# Side-chain chemistry of a minibinder against uridine kinase

This site on uridine kinase from Bacteroidales mixes aromatic rings with hydroxyls, charged side chains and exposed backbone. Covering it displaces water from all of them, so a binder must balance the gain from burying nonpolar surface against the cost of burying polar groups. All structures and outcomes here are computed, and none has been checked by experiment.

Target sequence: MLLLPFDPANPAVAAKPICQEKMFEAFTDHLRFNHIVGVDTVGQLNTYVDRRRAADLINVTEALHEKALARISDDITRRYHEGGARIVLIAGPSSSGKTTTTKRLAIQLMTNLLKPQMISLDDYFINRELTPLDETGDYDYESLYALDLQQFNSDFNRILAGEEVELPTYNFELGKRQYKGNKIKLEEGSILLIEGIHGLNPELTSGIDESMKYRVYVSALTTLSIDDHNWVPTTDNRLLRRIIRDHKYRGTSAEETIRRWPSVRRGEEKWIFPFQENADAMFNSSLLFELGVIKDYAENVLRGVPSDSDEYAEAYRLRKFLSYFLPINPALIPSTSLLREFLGGSSFRY

Starting binder, 91 residues: SEEEEIRRELEEATRKLDARAEEEGDDYALVAVMLIDQWMNGIWDEQVWLIINDLNAKTGAKGAAEAAKKKMGTPEGKRALIRLLRALLAQ

This is the structural model for those sequences.
């Protein structure tokens, strides 16, 4: 007998309350998992590392991710066959792992004999000079209105009608959209995976029928405590992920990333968190072991922040926080792991 | 003071919720204690939004949940959170 977290007979009018119960279960399932494996605290994680069992923890945690993604993929597939869904919207805050989640969902959908096609919302930015400004006078790429909503809705309605459509690519150096021959046409079994921070915002897809859409919220919800009353903050985890990735792949200093983080935080509170309730499914992208894996690289990058910088206090706080973790050998991390998006050495192309 | 009164009310709610989580295995009570801990440590991020929304779904205290989110960090928002937690305890 299949037990569902919401009433499947009457989903339409109460969809938001039904989605909230699924989100609660996803969160509490992670808490229960941590308790069962005996890793509720950083100290208990460190015990695994001391006993040379980090690989065991990595294997079971990666299996949890795989099972969760398979369940979401099966639900999407059911919605495709029974409800006519053709679009999956994958949203989440900065450094939540949306891109890798999308790539791994695509693999799972292929095992269900669907034909996923991936699109990034970043390619729908309007030209730079038209972009809203934030409170400091810089371009606010976190704003919904940084996206060309009219073009997006027009393109996707044409695609859903069976037309072949050329999709844009946004060039951040030039600050404008370009058309480079990227064409999409729906086929039997085609399902579009659209990822970006605004994927759950109903204004983004106001021109697209609700029956065509499935919404996934991706978040790095940390469930690990330093001690009984000091939870590892989700925002610190995402900040550390961004620090290491942007340093490695974009040459961005930790100082610059820390300086911009308050703006990222304001954007997510305005444009992302209010719409969590719209999700059909949630994926928790946090990995119980990840801070132990990234600590050595992150500490090294953070030491580069000058002591006379306004950002030094935050860099010092993060370094002190990382000092609680024993290092875990990055070689233990599978090439398919979401953590590889930030570390490098992924089997996925970014 | 107003802040002292709010702190006393949160401490009382925490005590009752801890007991309910331990004695009854109530996952909502456990998550509510986590919300108080995050808030008391000055952490107001994604987890807090998720937990407030889940408590709203459980309790039906929509006005309290919306006020807690909308007036976050103010005495009004903190009192709204207390009302939401009391609605959970009344169940």
């Amino acid at each position: 007998m299949l037990l569902l977290p919401f009433d499947p007979a009457n989903p339409a009018v109460a969809a938001k309350p039904i989605c909230q119960e699924k989100m609660f279960e996803a969160f509490t399932d992670h808490l229960r998992f941590n308790h069962i494996v005996g890793v509720d605290t950083v100290g208990q994680l460190n015990t695994y590392v001391d006993r040379r069992r980090a690989a065991d923890l990595i294997n079971v945690t990666e299996a949890l991710h795989e099972k969760a993604l398979a369940r979401i993929s099966d639900d999407i597939t059911r919605r495709y066959h029974e409800g006519g869904a053709r679009i999956v919207l994958i949203a989440g805050p900065s450094s939540s792992g949306k891109t890798t989640t999308t790539k791994r969902l695509a693999i799972q959908l292929m095992t269900n004999l669907l034909k996923p096609q991936m699109i990034s919302l970043d390619d729908y930015f309007i030209n730079r000079e038209l972009t809203p400004l934030d409170e400091t006078g810089d371009y606010d790429y976190e704003s919904l209105y940084a996206l060309d909503l009219q073009q997006f809705n027009s393109d996707f309605n044409r695609i859903l009608a069976g037309e072949e459509v050329e999709l844009p690519t946004y060039n951040f150096e030039l600050g404008k959209r370009q058309y480079k021959g990227n064409k999409i046409k729906l086929e039997e079994g085609s399902i579009l995976l659209i990822e970006g921070i605004h994927g759950l915002n109903p204004e983004l897809t106001s021109g697209i029928d609700e029956s065509m859409k499935y919404r996934v919220y991706v978040s790095a919800l940390t469930t690990l405590s330093i001690d009984d009353h000091n939870w590892v903050p989700t925002t610190d985890n995402r900040l550390l992920r961004r620090i290491i990735r942007d340093h490695k792949y974009r040459g961005t200093s930790a100082e610059e990333t820390i300086r911009r983080w308050p703006s990222v935080r304001r954007g997510e509170e305005k444009w992302i968190f209010p719409f969590q309730e719209n999700a059909d499914a949630m994926f928790n992208s946090s990995l119980l072991f990840e801070l132990g894996v990234i600590k050595d690289y992150a500490e090294n990058v953070l030491r580069g922040v000058p002591s006379d910088s306004d950002e030094y206090a935050e860099a010092y706080r993060l370094r002190k926080f990382l000092s609680y973790f024993l290092p875990i050998n990055p070689a233990l991390i599978p090439s398919t792991s979401l953590l590889r998006e930030f570390l490098g050495g992924s089997s996925f192309r970014y | 003071s107003e802040e002292e009164e709010i702190r006393r009310e949160l401490e009382e709610a925490t005590r009752k919720l801890d007991a309910r989580a331990e004695e009854e295995g109530d996952d909502y009570a456990l998550v509510a204690v986590m919300l108080i801990d995050q808030w008391m440590n000055g952490i107001w991020d994604e987890q807090v939004w998720l937990i407030i929304n889940d408590l709203n779904a459980k309790t039906g205290a929509k006005g309290a949940a919306e006020a807690a989110k909308k007036k976050m960090g103010t005495p009004e928002g903190k009192r709204a959170l207390i009302r939401l937690l009391r609605a959970l305890l009344a169940q």

Each trial makes its swaps in the best binder so far, called the template, and is compared with it.

## The central loop and the start of helix 3

Q: Trial 1 swaps binder Glu46 to Met, at the start of helix 3. How does it fare?

A: It ranks lower. Glu46 hydrogen-bonds to target Tyr217 and Ser219, forms a salt bridge with Arg238, and lies against Pro93, Leu221 and Phe273. The Met variant has no reliable modelled placement, plausibly because its side chain cannot replace those polar bonds.

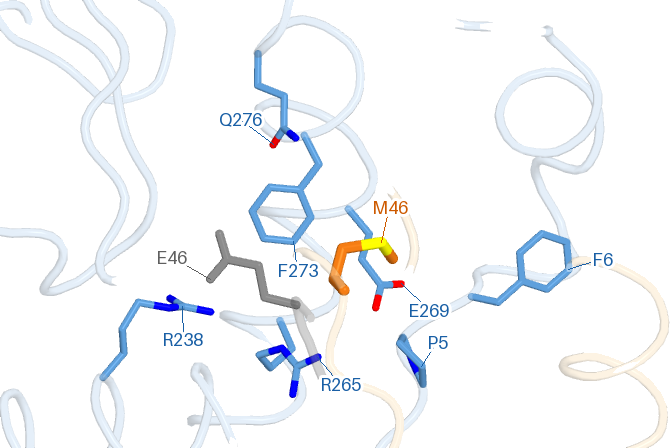
Glu46 to Met, with the old side chain gray, the new one orange, and target residues including Arg238, Phe273 and Gln276 blue. Here and below, any dashes link polar atoms that lie close in one sampled model; some don't hold up in repeat predictions, and the text doesn't count them.

Q: What follows when trial 2 swaps Tyr28 to Leu in helix 2 and Asp45 to Leu in the central loop?

A: The variant is predicted to bind more weakly. Binder Tyr28 rests on target Phe24, while binder Asp45 touches target Thr234 and hydrogen-bonds to the backbone of Thr235. The new contacts are uncertain, and neither swap can be blamed alone.

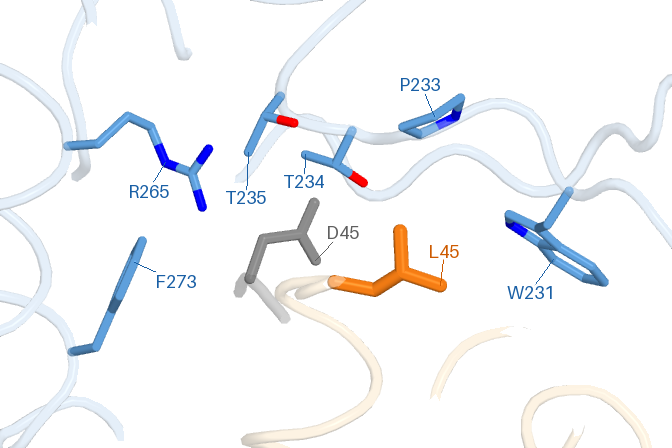
Asp45 to Leu, with target Pro233, Thr234 and Thr235.

Q: Trial 3 swaps only Asp45 to Lys. What does reversing the charge do?

A: It is computed to be unfavorable, and no dependable complex emerges. Target Thr234 and Thr235 begin a helix, where free backbone NH groups typically welcome a carboxylate. Neither Lys nor Leu can accept such a bond with its side chain, which may explain the loss.

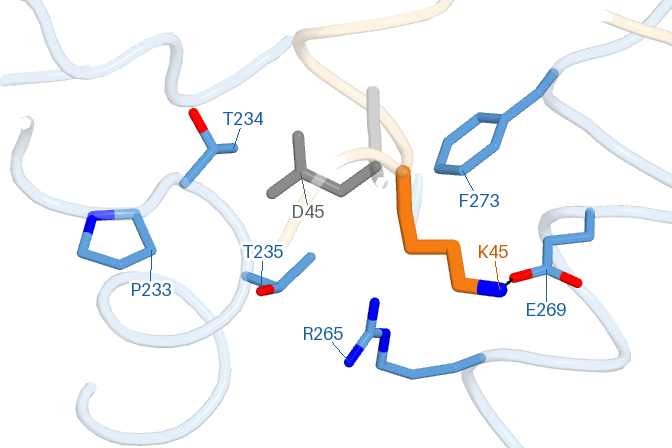
Asp45 to Lys, with target Thr234, Thr235 and Arg265.

## The face of helix 2

Q: How does Met34 to Glu compare in trial 4?

A: It ranks about level, so the template stays. Met34 lies against target Phe27, Leu31 and Trp231, whereas Glu only grazes His229 and Trp231. New packing elsewhere, including binder Ile51 on target Phe24, may offset the lost nonpolar contact.

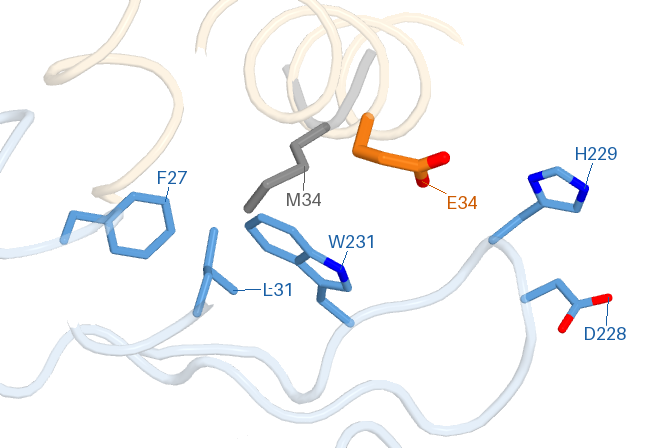
Met34 to Glu, with target Phe27, Leu31, His229 and Trp231.

Q: Trial 5 swaps binder Asp27 to Thr. What is the effect?

A: Predicted binding is essentially unchanged, and the swap is not kept. Asp touches target Phe24 and pairs with Arg32, while Thr merely brushes that arginine. The salt bridge seems to add little, as is common where water competes for the charges.

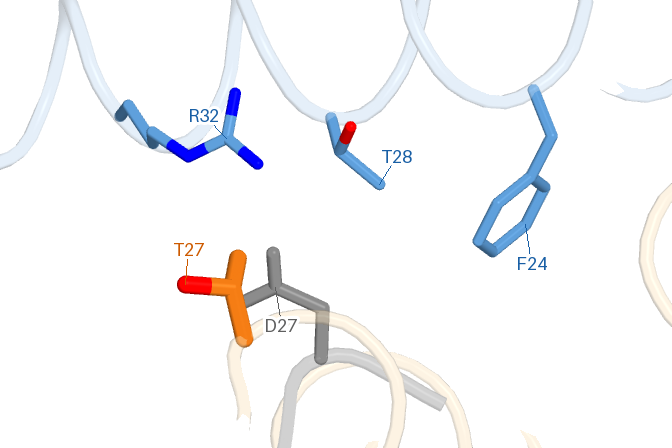
Asp27 to Thr, with target Phe24, Thr28 and Arg32.

## The pocket around target Ser219

Q: Trial 6 swaps Glu46 to Lys. Where does it rank?

A: Lower than the template. The variant cannot be placed with confidence, but a likely difficulty is that Lys brings a positive charge to where Glu pairs with target Arg238.

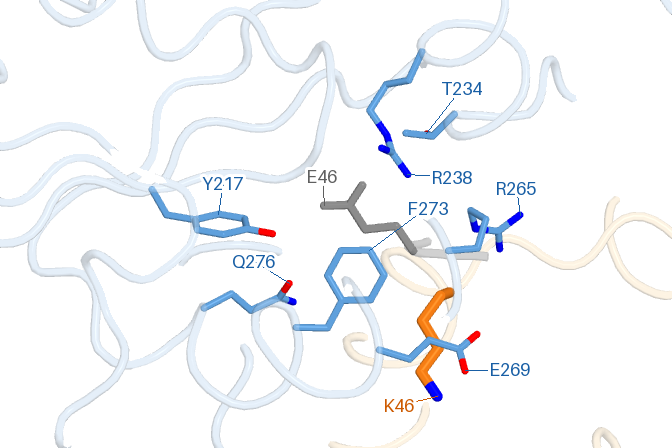
Glu46 to Lys, with target Tyr217, Arg238 and Phe273.

Q: What does a small, branched side chain do in trial 7, Glu46 to Val?

A: Weaker binding is predicted. No trustworthy arrangement shows what Val touches, though its side chain has no way to reproduce the bonds from Glu to the target's hydroxyls.

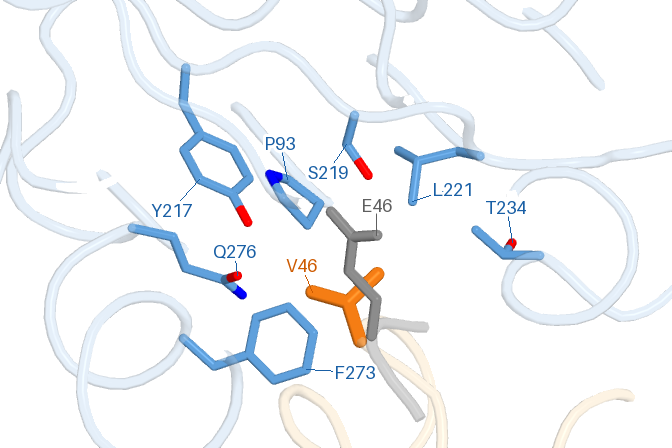
Glu46 to Val, with target Tyr217, Ser219 and Leu221.

Q: Trial 8 swaps Glu46 to Leu. How does this larger hydrocarbon compare?

A: It also ranks lower, with its placement unresolved, and the starting design remains the template. Taken together, Met, Val and Leu suggest that the pocket needs a polar partner despite its partly nonpolar walls.

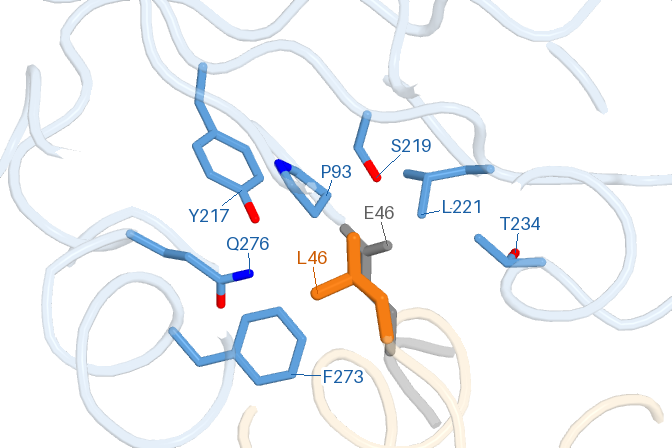
Glu46 to Leu, with target Pro93, Ser219, Leu221 and Phe273.

## Along helix 3 and its neighbors

Q: Trial 9 swaps Asp54 to Met, farther along helix 3. What happens?

A: The variant is predicted to bind far more tightly and becomes the template. Asp54 sits against target Phe24, while Met reaches both Phe24 and Phe27. Covering these rings with a nonpolar chain probably avoids the cost of stripping water from a charge. Binder Leu50 also shifts from target Met23 and Phe27 to Gln276.

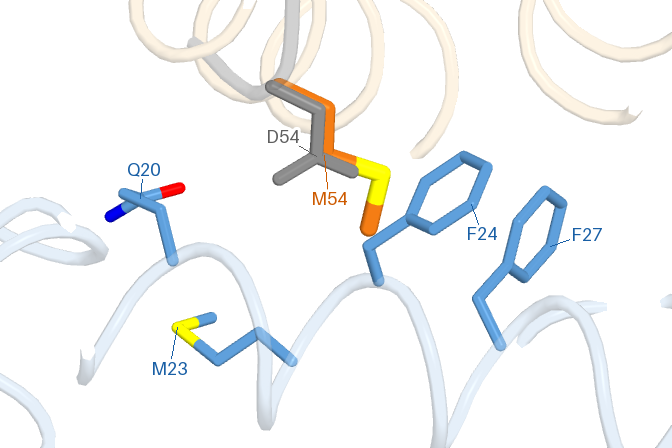
Asp54 to Met, with target Met23, Phe24 and Phe27.

Q: Trial 10 combines Asp18 to Gly in helix 1 with Glu46 to Asp. How does the pair rank?

A: About the same, and neither swap is carried forward. Binder Asp18 only skims target His229, and Gly makes no lasting contact. Binder Asp46 keeps the hydrogen bonds to target Tyr217 and Ser219 but lacks the Arg238 salt bridge. Those hydrogen bonds may matter more than the bridge, although the second swap clouds the comparison.

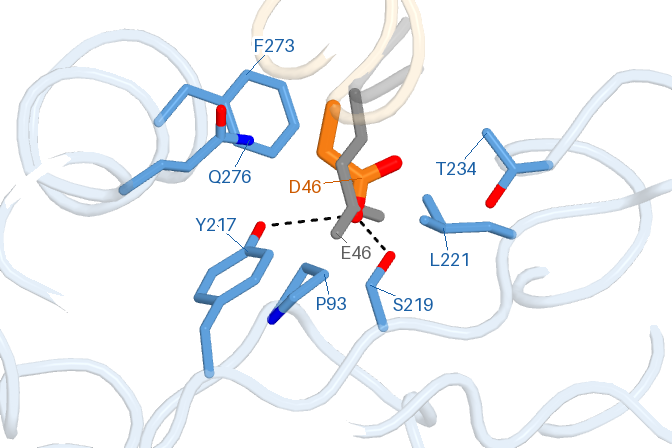
Glu46 to Asp, with target Tyr217, Ser219 and Gln276.

Q: What comes of Gln38 to Lys in helix 2, together with Glu46 to Lys, in trial 11?

A: The pair is computed to be strongly unfavorable and yields no credible bound arrangement. In the template, Gln38 hardly reaches target Trp231, while Glu46 occupies the polar pocket. Trial 6 makes Lys46 the likelier cause, but the share due to Lys38 is unknown.

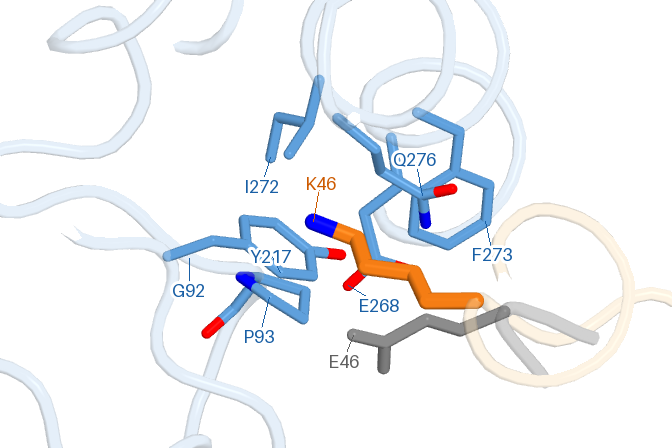
Glu46 to Lys, laid onto the template's pose, with target Pro93, Tyr217 and Phe273.

Q: Trial 12 swaps Met54 to Phe. How does a ring fare here?

A: It ranks higher, and Phe54 joins the template. Phe keeps the contacts with target Phe24 and Phe27 and adds Met23, so its broad, rigid ring probably fills the patch better. Elsewhere, binder Leu50 gains target Met282, and binder Glu46 loses its hydrogen bond to target Tyr217.

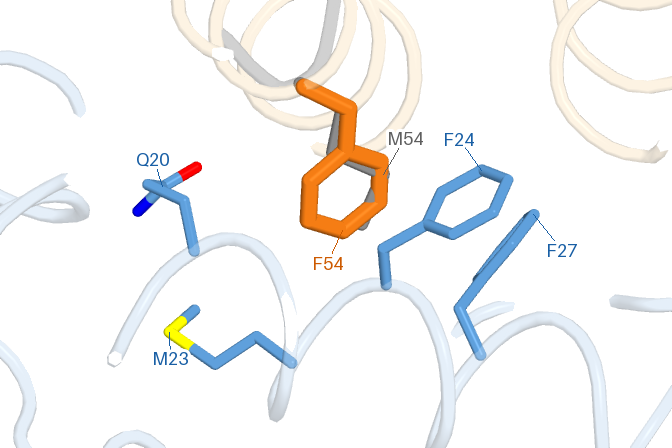
Met54 to Phe, with target Met23, Phe24 and Phe27.

## The polar rim and the aromatic patch

Q: Trial 13 swaps Thr14 to Arg in helix 1 and Asn56 to Lys in helix 3. What is the result?

A: Tighter binding is predicted, and both swaps enter the template. Thr14 has no stable target contact, whereas Arg lies against target His229 and hydrogen-bonds to it. Asn56 scarcely meets target Glu277, whereas Lys forms a salt bridge with it. Longer side chains appear to bring new partners within reach, but neither swap can be credited separately.

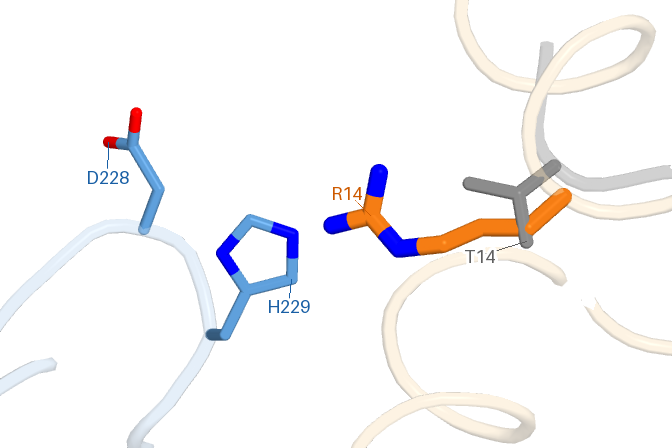
Thr14 to Arg, with target Asp228 and His229.

Q: How do Asp27 to Glu and Phe54 to Leu fare together in trial 14?

A: They rank lower and are not kept. Binder Glu27 preserves the salt bridge to target Arg32 but no longer touches Thr28. Binder Leu54 retains target Met23 and Phe24 but loses Phe27, and the bridge from binder Lys69 to target Glu277 also disappears. Since position 27 tolerates Thr, the smaller side chain at 54 is the likelier cause, though this trial does not isolate it.

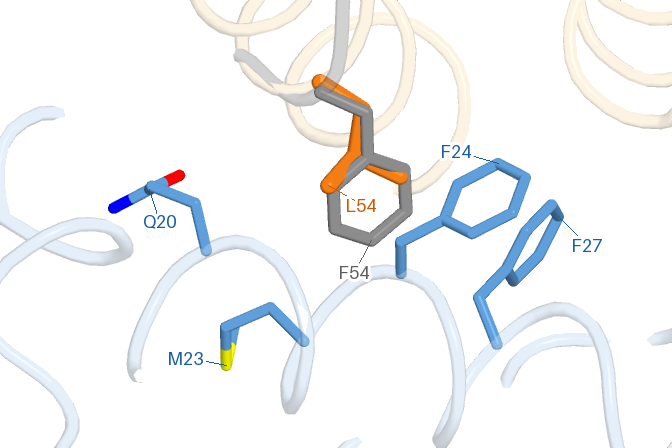
Phe54 to Leu, with target Met23, Phe24 and Phe27.

## The whole interface

The best design is the template from trial 13, which ranks far above the start. It carries Thr14 to Arg, Asp54 to Phe and Asn56 to Lys.

Final sequence: SEEEEIRRELEEARRKLDARAEEEGDDYALVAVMLIDQWMNGIWDEQVWLIINFLKAKTGAKGAAEAAKKKMGTPEGKRALIRLLRALLAQ

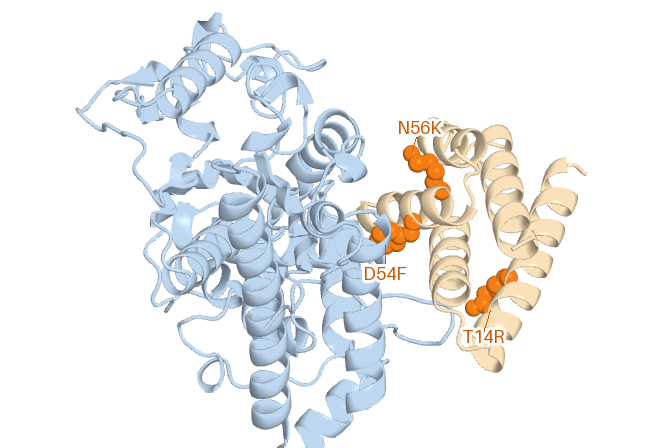
The final complex, with the target pale blue, the binder pale orange, and side chains that differ from the start as orange spheres.

The predictions favor a large nonpolar side chain at binder position 54, over target Met23, Phe24 and Phe27, with Phe ahead of Met and Met far ahead of Asp. They also favor a carboxylate at position 46, Glu or apparently Asp, near target Ser219, and Asp at position 45 against the backbone of target Thr234 and Thr235. At the rim, binder Arg14 and Lys56 are favored as a pair, reaching target His229 and Glu277.

Binder positions 27 and 34 appear more forgiving, accepting Thr and Glu respectively. The choices the predictions disfavor are a nonpolar or positive side chain at 46, Lys and possibly Leu at 45, and a short acidic side chain at 54 against the target's aromatic rings.